Interviewer: The target is a mammalian cancer-related nucleoside-triphosphatase: MARHVFLTGPPGVGKTTLIQKASEVLKSSGVPVDGFYTQEVRQGGRRIGFDVVTLSGLRGPLSRVGAGPPPGTWECRVGQYVVDLTSFEQLALPVLDAGVRSSPGPRVCVIDEVGKMELFSQPFVQAVRQTLAAPGTVVLGTIPVPKGKPLAFVEEIRSRADVQVFSVTKENRNHLLPDIVRCVQSGGK

The starting binder is a nanobody: DVQLVESGGGLVQAGGSLRLSCAASGFTLRDYPMYWGRQAPGKGREWVSGILAFDDNAAYASSVKGRFTISRDNAKNTLYLQMNNLKPEDTALYYCARSTIVRRRSEPYWGQGTQVTVSS

Modelled complex:
């Protein structure tokens, strides 16, 4: 039976919203939920980048249009965005530490998203692998649809026997929540 | 020890091509995201291109996209930058780099660089 749940689908289809709704339901049922999601940042109606937001409420940049690198760090560009890997790693890596839990029993770790920007972080790739292997942890995450060459690490996740993938569309997004929650709850057992 | 040695630079006329190589030792190149950067005289360091670990997915600065191609040969533990349709503004010292947090540092490991000079 699948243990981990990932959502895939086009940008803007509502994957992050669905993750947030599922997280609220799981918290209401008494399951510890931690992790992070990504949130677009807009200025004057234009998207200027993305932030990482931890479920505990910490926030910082993942990427921004334009701009040179911060002092003392090396950054890449994906599309029009400069990626702030230092900020991303400072926010994401601590919440993925599978060796530290607040209570015994199953927990849920939100990972939104395992995508091209994030995959330039080698420590993140290793942390995701460790989290997927951790006893008692169920990952609830997102992965992109391919836009060209498949991302090898995304295909590694997709091919795992213990991963269930849901394809989110405009037609089904309002009806998937019960199935997602059920799948996550049964993975925790 | 980690070592990155760039080669393949030189003098070339505008519109020409060069292929840069970066020989890696002390680590398996396939396992790390890798980058090319450059520094022109009187300017700061510019990120040029990157390639993900384990696959050929790449990213490029807008100034070089469509003209430059990053690649690697894992059997030779070597990173490449194919540079086509070169312009005088591409004149710079080119470096390869490994993305990493080693010993709690977020800075890349850098090579020594190879000079590319594009004449008009």
């Amino acid at each position: 039976m699948a243990r981990h749940v990932f959502l895939t689908g086009p940008p803007g289809v509502g994957k992050t919203t669905l993750i947030q709704k599922a997280s609220e339901v799981l918290k209401s049922s008494g399951v510890p939920v931690d992790g992070f999601y990504t949130q677009e940042v807009r200025q004057g109606g234009r998207r200027i980048g993305f932030d990482v937001v931890t479920l505990s409420g910490l926030r910082g940049p993942l990427s921004r249009v334009g701009a040179g690198p911060p002092p003392g760090t090396w950054e890449c560009r994906v599309g029009q965005y400069v990626v702030d890997l230092t900020s991303f790693e400072q926010l994401a890596l601590p919440v993925l530490d599978a060796g530290v839990r607040s209570s015994p029993g199953p927990r849920v770790c939100v990972i939104d998203e395992v995508g091209k920007m994030e995959l330039f972080s080698q420590p993140f790739v290793q942390a995701v692998r460790q989290t997927l292997a951790a006893p008692g942890t169920v990952v609830l995450g997102t992965i992109p649809v391919p836009k060209g060459k498949p991302l090898a690490f995304v295909e590694e996740i997709r091919s795992r026997a213990d991963v269930q993938v849901f394809s989110v569309t405009k037609e089904n997004r309002n009806h998937l929540l019960p199935d997602i929650v059920r799948c996550v709850q049964s993975g925790g057992k | 020890d980690v070592q990155l040695v760039e080669s393949g630079g030189g003098l070339v006329q505008a519109g020409g091509s060069l292929r840069l190589s970066c020989a890696a030792s002390g680590f398996t190149l396939r396992d790390y995201p890798m980058y090319w950067g450059r520094q022109a005289p009187g300017k700061g360091r510019e990120w040029v291109s990157g390639i993900l670990a384990f696959d050929d997915n790449a990213a490029y600065a807008s100034s070089v996209k469509g003209r430059f191609t990053i690649s690697r040969d894992n059997a030779k533990n070597t990173l490449y930058l194919q540079m086509n349709n070169l312009k005088p503004e591409d004149t710079a010292l080119y470096y390869c780099a490994r993305s990493t947090i080693v010993r709690r540092r977020s800075e890349p490991y850098w090579g020594q660089g190879t000079q590319v000079t594009v004449s008009s």

With each chain numbered sequentially, where do they meet?

Designer: Every structure and binding outcome here is computed, and none is measured. The binder's P33, Y35, L52 and A59 gather around target F120, while framework residues including W47 and W110 lie against target W74. CDR1 hydrogen-bonds to target Q122, and CDR2 to target K116, P150 and A152.

Interviewer: How does the opening round, G50->M + I101->Y, fare?

Designer: It is predicted to diminish binding sharply. In the starting design, our initial reference, G50 in CDR2 only grazes target F120, and I101 in CDR3 grazes target P123. The variant has no reliable placement. Added bulk may be responsible, but neither mutation can be singled out.

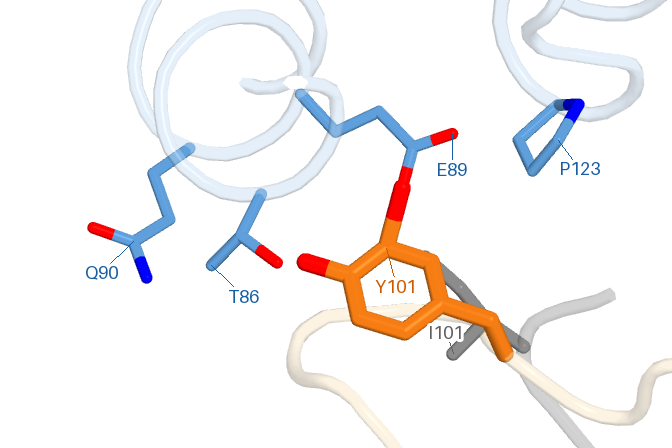
I101->Y with target T86, E89, Q90 and P123, showing the old side chain in gray, the new in orange and the target in blue. Only one of the repeated predictions is pictured each time, with dashes for its possible hydrogen bonds; some don't hold up in repeat predictions, and the text doesn't count them.

Interviewer: What about D31->T + A58->G?

Designer: The modelled interaction gets much weaker. The backbones of D31 in CDR1 and A58 in CDR2 hydrogen-bond to target Q122 and K116, respectively. The replacements could in principle keep those bonds, so the contacts don't explain why no convincing complex emerges.

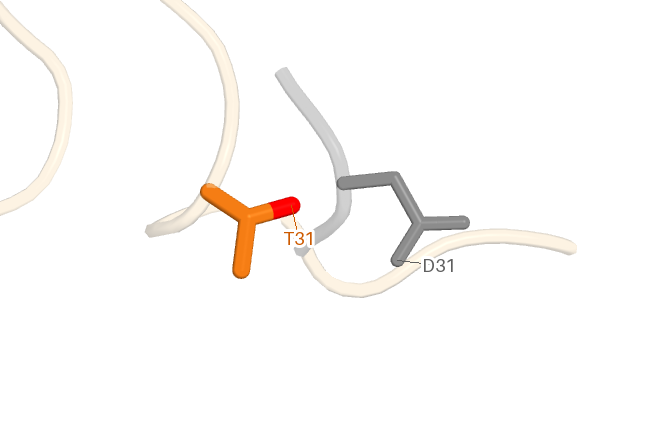
D31->T, with no target residue near enough to draw.

Interviewer: And N57->S?

Designer: The modelled interface deteriorates severely. N57 in CDR2 hydrogen-bonds to the backbone of target P150 and rests against L151. With serine the binding position is uncertain, perhaps because the shorter side chain cannot reproduce that fit.

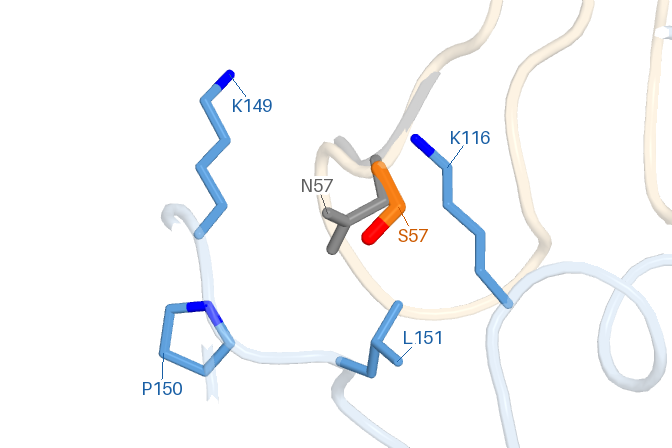
N57->S laid onto the earlier pose, with target K116, K149, P150 and L151.

Interviewer: What does R103->G do?

Designer: It is predicted to boost binding, and the variant becomes the reference. Neither residue at this CDR3 position touches the target consistently. Elsewhere, binder R104 gains a salt bridge with target D97 and packing against L93, and binder Y32 meets target Q122, although binder P108 eases off target W74. Glycine's flexibility may let the loop position its neighbor better.

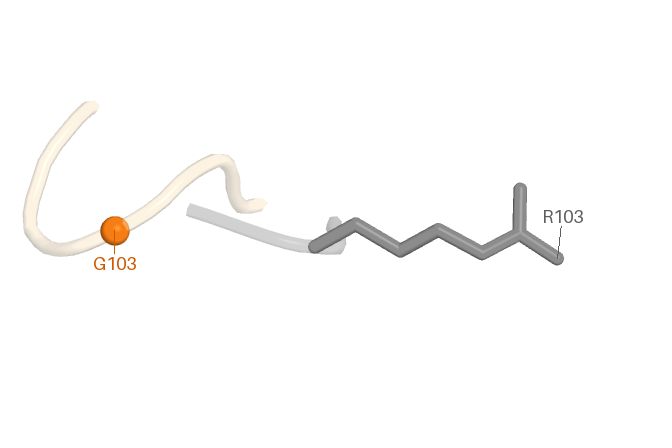
R103->G with the old binder laid onto the new pose and no target residue near enough to draw.

Interviewer: How about L52->M?

Designer: The modelled interaction becomes far weaker. L52 in CDR2 nestles against target L119 and F120, whereas the methionine variant cannot be placed reliably. Both are hydrophobic, which suggests that leucine's particular shape matters.

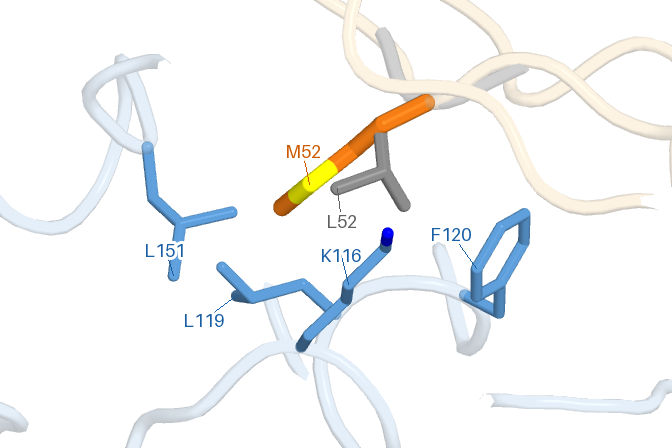
L52->M laid onto the earlier pose, with target K116, L119, F120 and L151.

Interviewer: What happens with S106->E?

Designer: This is predicted to diminish binding greatly. In the reference, S106 in CDR3 hydrogen-bonds to target E89 through backbone and side chain. Glutamate finds no lasting contact, plausibly because the acids repel. Binder I101 also loses its packing against target Q122 and P123, as does binder R104 against target L93.

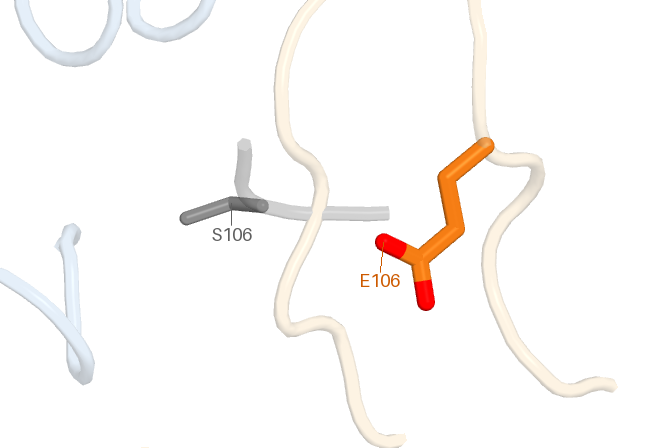
S106->E with the old binder laid onto the new pose and no target residue near enough to draw.

Interviewer: And the opposite charge, S106->R?

Designer: The modelled interaction gets weaker, though less drastically. Arginine forms a salt bridge with target E89, touches L85 and makes a backbone hydrogen bond to T86. Despite gains elsewhere, binder R104 loses target L93 and D97, and binder I101 loses target Q122. Complementary charge apparently cannot make up for disturbing the loop.

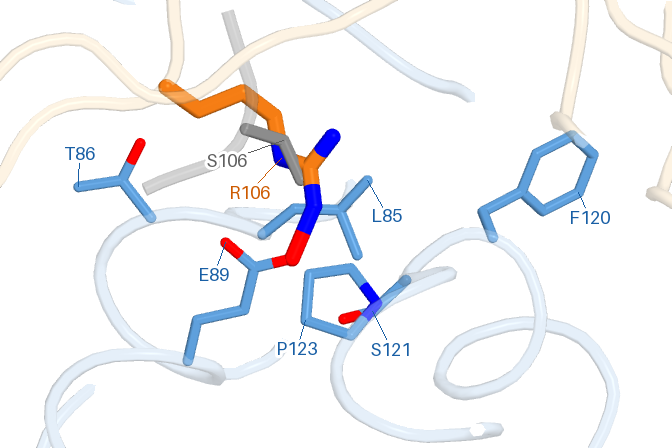
S106->R with the old binder laid onto the new pose, beside target L85, T86, E89, F120, S121 and P123.

Interviewer: What comes of R104->I + S106->M?

Designer: The modelled interface deteriorates badly. Binder R104 lies along target L93 and P94 and pairs with D97, albeit near the target's like-charged R101. Isoleucine trades all that for packing against target Q90, while methionine gives up the bonds to target E89. Either loss of polar contact could contribute.

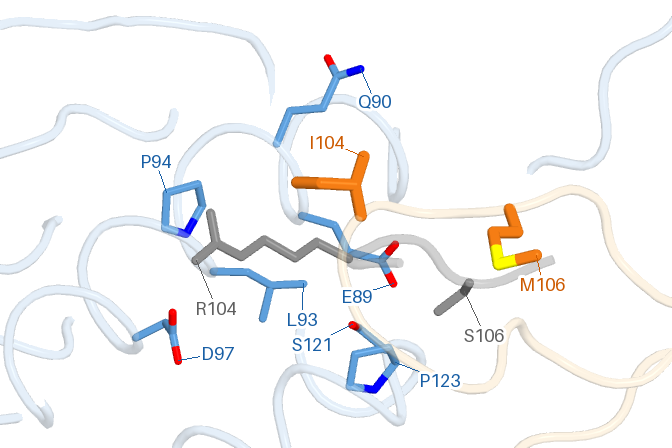
R104->I + S106->M with target E89, Q90, L93, P94, D97, S121 and P123.

Interviewer: How does N57->W compare with the reference?

Designer: It is predicted to diminish binding. Tryptophan spreads across target V78, K116, F120 and L151 but forfeits the hydrogen bond to P150. Binder A58 also loses its bond to target K116, and binder A59 its packing against target F120. The broader surface seems a poor exchange for those interactions.

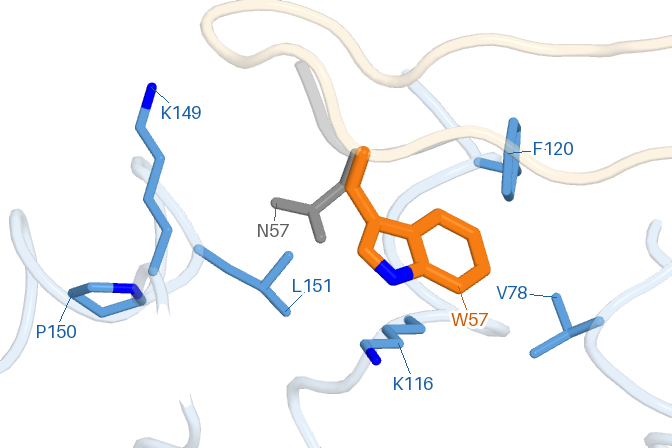
N57->W with target V78, K116, F120, K149, P150 and L151.

Interviewer: And I51->L?

Designer: Predicted binding is essentially unchanged, so the reference keeps isoleucine. Either side chain at this CDR2 position merely brushes target F120. Binder D56 gains a backbone hydrogen bond to target K149, without evident benefit.

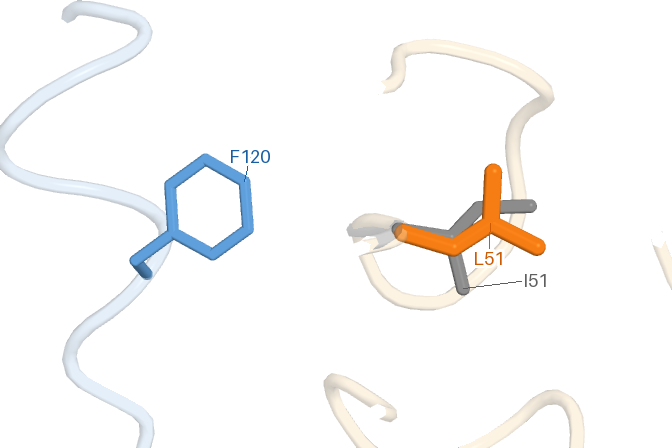
I51->L with target F120.

Interviewer: What about P33->F + G50->A?

Designer: The modelled interaction gets much weaker, leaving no trustworthy pose. P33 in CDR1 sits against target F120 and Q122, and binder G50 just reaches that same phenylalanine. Enlarging both may crowd it, though this round cannot separate their effects.

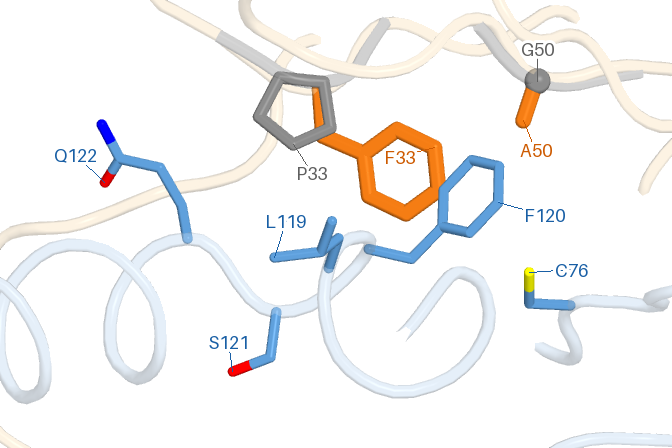
P33->F + G50->A laid onto the earlier pose, with target C76, L119, F120, S121 and Q122.

Interviewer: How does L52->F fare?

Designer: It is predicted to diminish binding steeply. Leucine's fit against target L119 and F120 gives way to an uncertain placement. As with methionine, hydrophobicity alone appears insufficient.

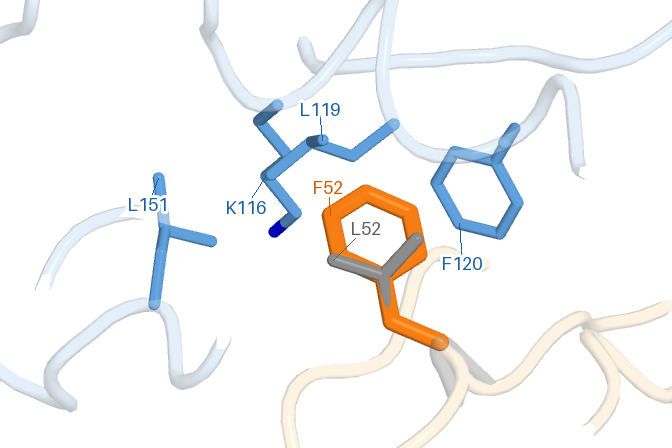
L52->F laid onto the earlier pose, with target K116, L119, F120 and L151.

Interviewer: What does I101->A + P108->L do?

Designer: The modelled interface improves, and both CDR3 mutations join R103->G in the reference. Alanine keeps isoleucine's contact with target Q122 and P123 but drops Q126. Leucine settles against target W74, which proline only skims, while binder Y32 loses target Q122. Covering the tryptophan ring is a plausible benefit, but the credit belongs to the pair.

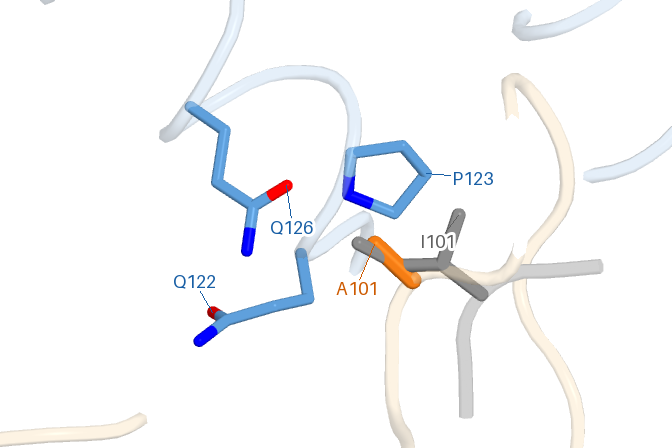
I101->A with target Q122, P123 and Q126.

Interviewer: And G50->M + L52->Y?

Designer: Here the modelled interface deteriorates greatly. Methionine now presses against target F120. Tyrosine keeps that residue but exchanges target L119 for K116, hydrogen-bonding to its backbone. Packing disappears between binder P33 and target Q122, binder W47 and target C76, and binder D55 and target A152, suggesting that the bulk displaces neighboring contacts.

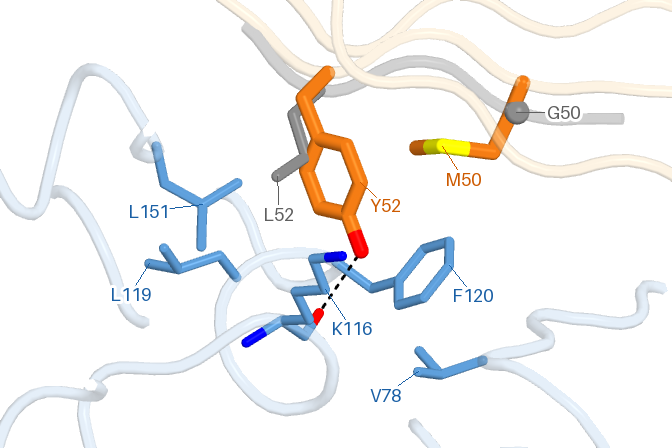
G50->M + L52->Y with target V78, K116, L119, F120 and L151.

Interviewer: What happens with D55->Y + D56->Q?

Designer: The pair is predicted to diminish binding severely. In CDR2, D55 touches target A152 and hydrogen-bonds to its backbone, while D56 hardly reaches target K149. The variant has no dependable pose. Losing aspartate's compact hydrogen-bond acceptor may matter, but that mutation isn't isolated.

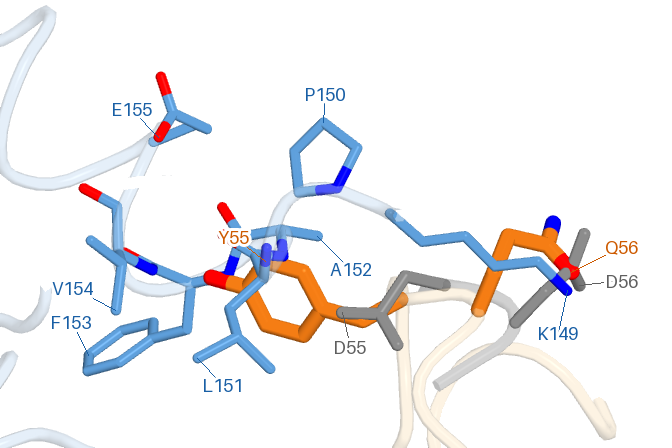
D55->Y + D56->Q laid onto the earlier pose, with target K149 through E155.

Interviewer: How about S106->Y?

Designer: The modelled interaction becomes far weaker. Tyrosine lies against target E89, L93 and P123 but lacks serine's hydrogen bonds. Binder Y32, Y35 and F54 gain contacts, yet binder A101 loses target Q122 and P123. Again, a larger residue here seems to unsettle CDR3.

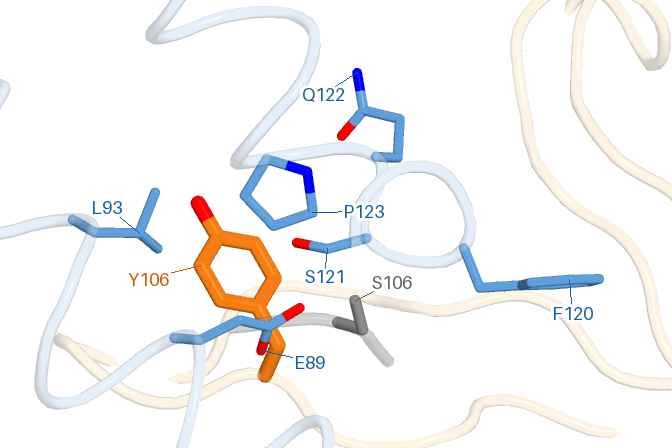
S106->Y with target E89, L93, F120, S121, Q122 and P123.

Interviewer: And N57->Q + S106->K?

Designer: Together they are predicted to diminish binding sharply. Glutamine preserves the contacts with target P150 and L151 and adds a hydrogen bond to the K149 backbone. Lysine abandons target E89 for T86, while binder A101 loses target Q122 and P123, and binder R104 loses target L93. That resembles the other serine replacements, though glutamine may contribute too.

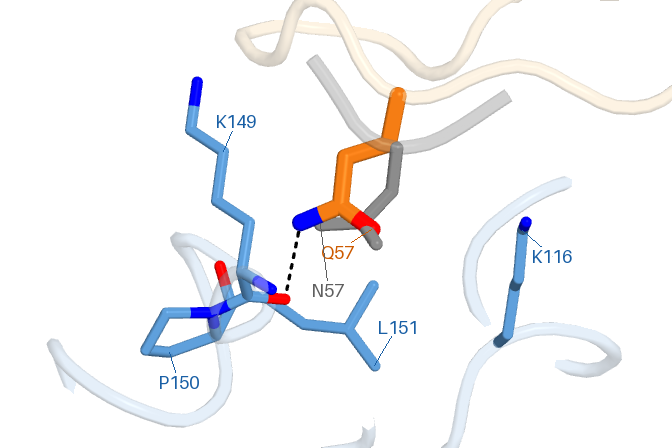
N57->Q with target K116, K149, P150 and L151.

Interviewer: What does P33->V do?

Designer: The modelled interaction gets stronger, and valine enters the reference. It keeps the packing against target F120 and makes a backbone hydrogen bond to Q122, possibly using the amide hydrogen that proline lacks. Binder Y32 regains target Q122, binder Y35 hydrogen-bonds to the backbone of target F120, and binder F54 meets target V125.

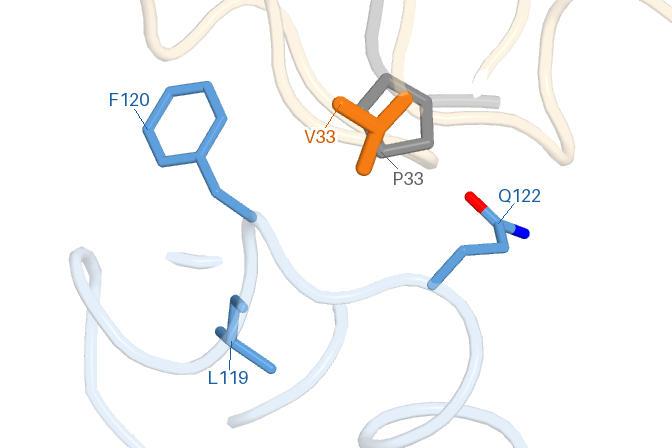
P33->V with target L119, F120 and Q122.

Interviewer: Which design comes out best overall?

Designer: The one carrying P33->V + I101->A + R103->G + P108->L. Its interface is confidently modelled, and its predicted binding is far stronger than at the start. Its sequence is: DVQLVESGGGLVQAGGSLRLSCAASGFTLRDYVMYWGRQAPGKGREWVSGILAFDDNAAYASSVKGRFTISRDNAKNTLYLQMNNLKPEDTALYYCARSTAVGRRSELYWGQGTQVTVSS

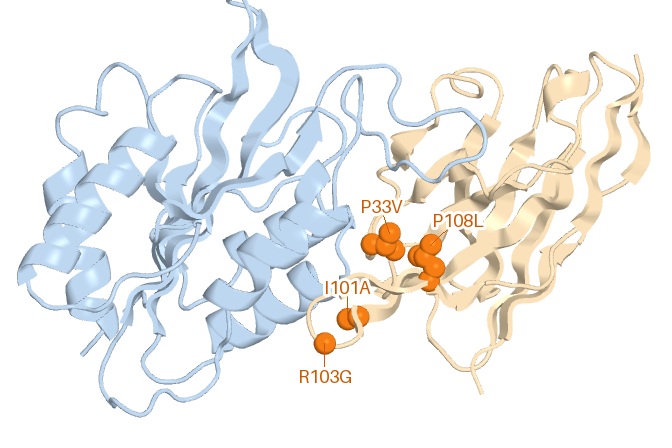
The final complex, with the target pale blue, the binder pale orange and side chains that differ from the start as orange spheres.

Interviewer: So what does this target want from a binder?

Designer: The predictions favor well-fitted hydrophobic cover for its aromatic residues: binder V33, Y35, L52 and A59 around target F120, and binder Y35, W47, L108 and W110 around target W74. Beside that core, they favor backbone hydrogen bonds to target Q122 and K116, and short polar side chains, binder D55 and N57, facing the backbone of target A152 and P150.

In CDR3 they favor glycine at 103, arginine at 104 to pair with target D97, and serine at 106 for target E89. Alanine suffices at binder position 101, at least alongside L108.

They disfavor larger residues at binder position 106, methionine or aromatics at 52, and serine or tryptophan at 57. Enlarging binder G50 also looks risky, though it appears only in paired mutations. Above all, they caution against adding contacts that displace the packing and hydrogen bonds already in place.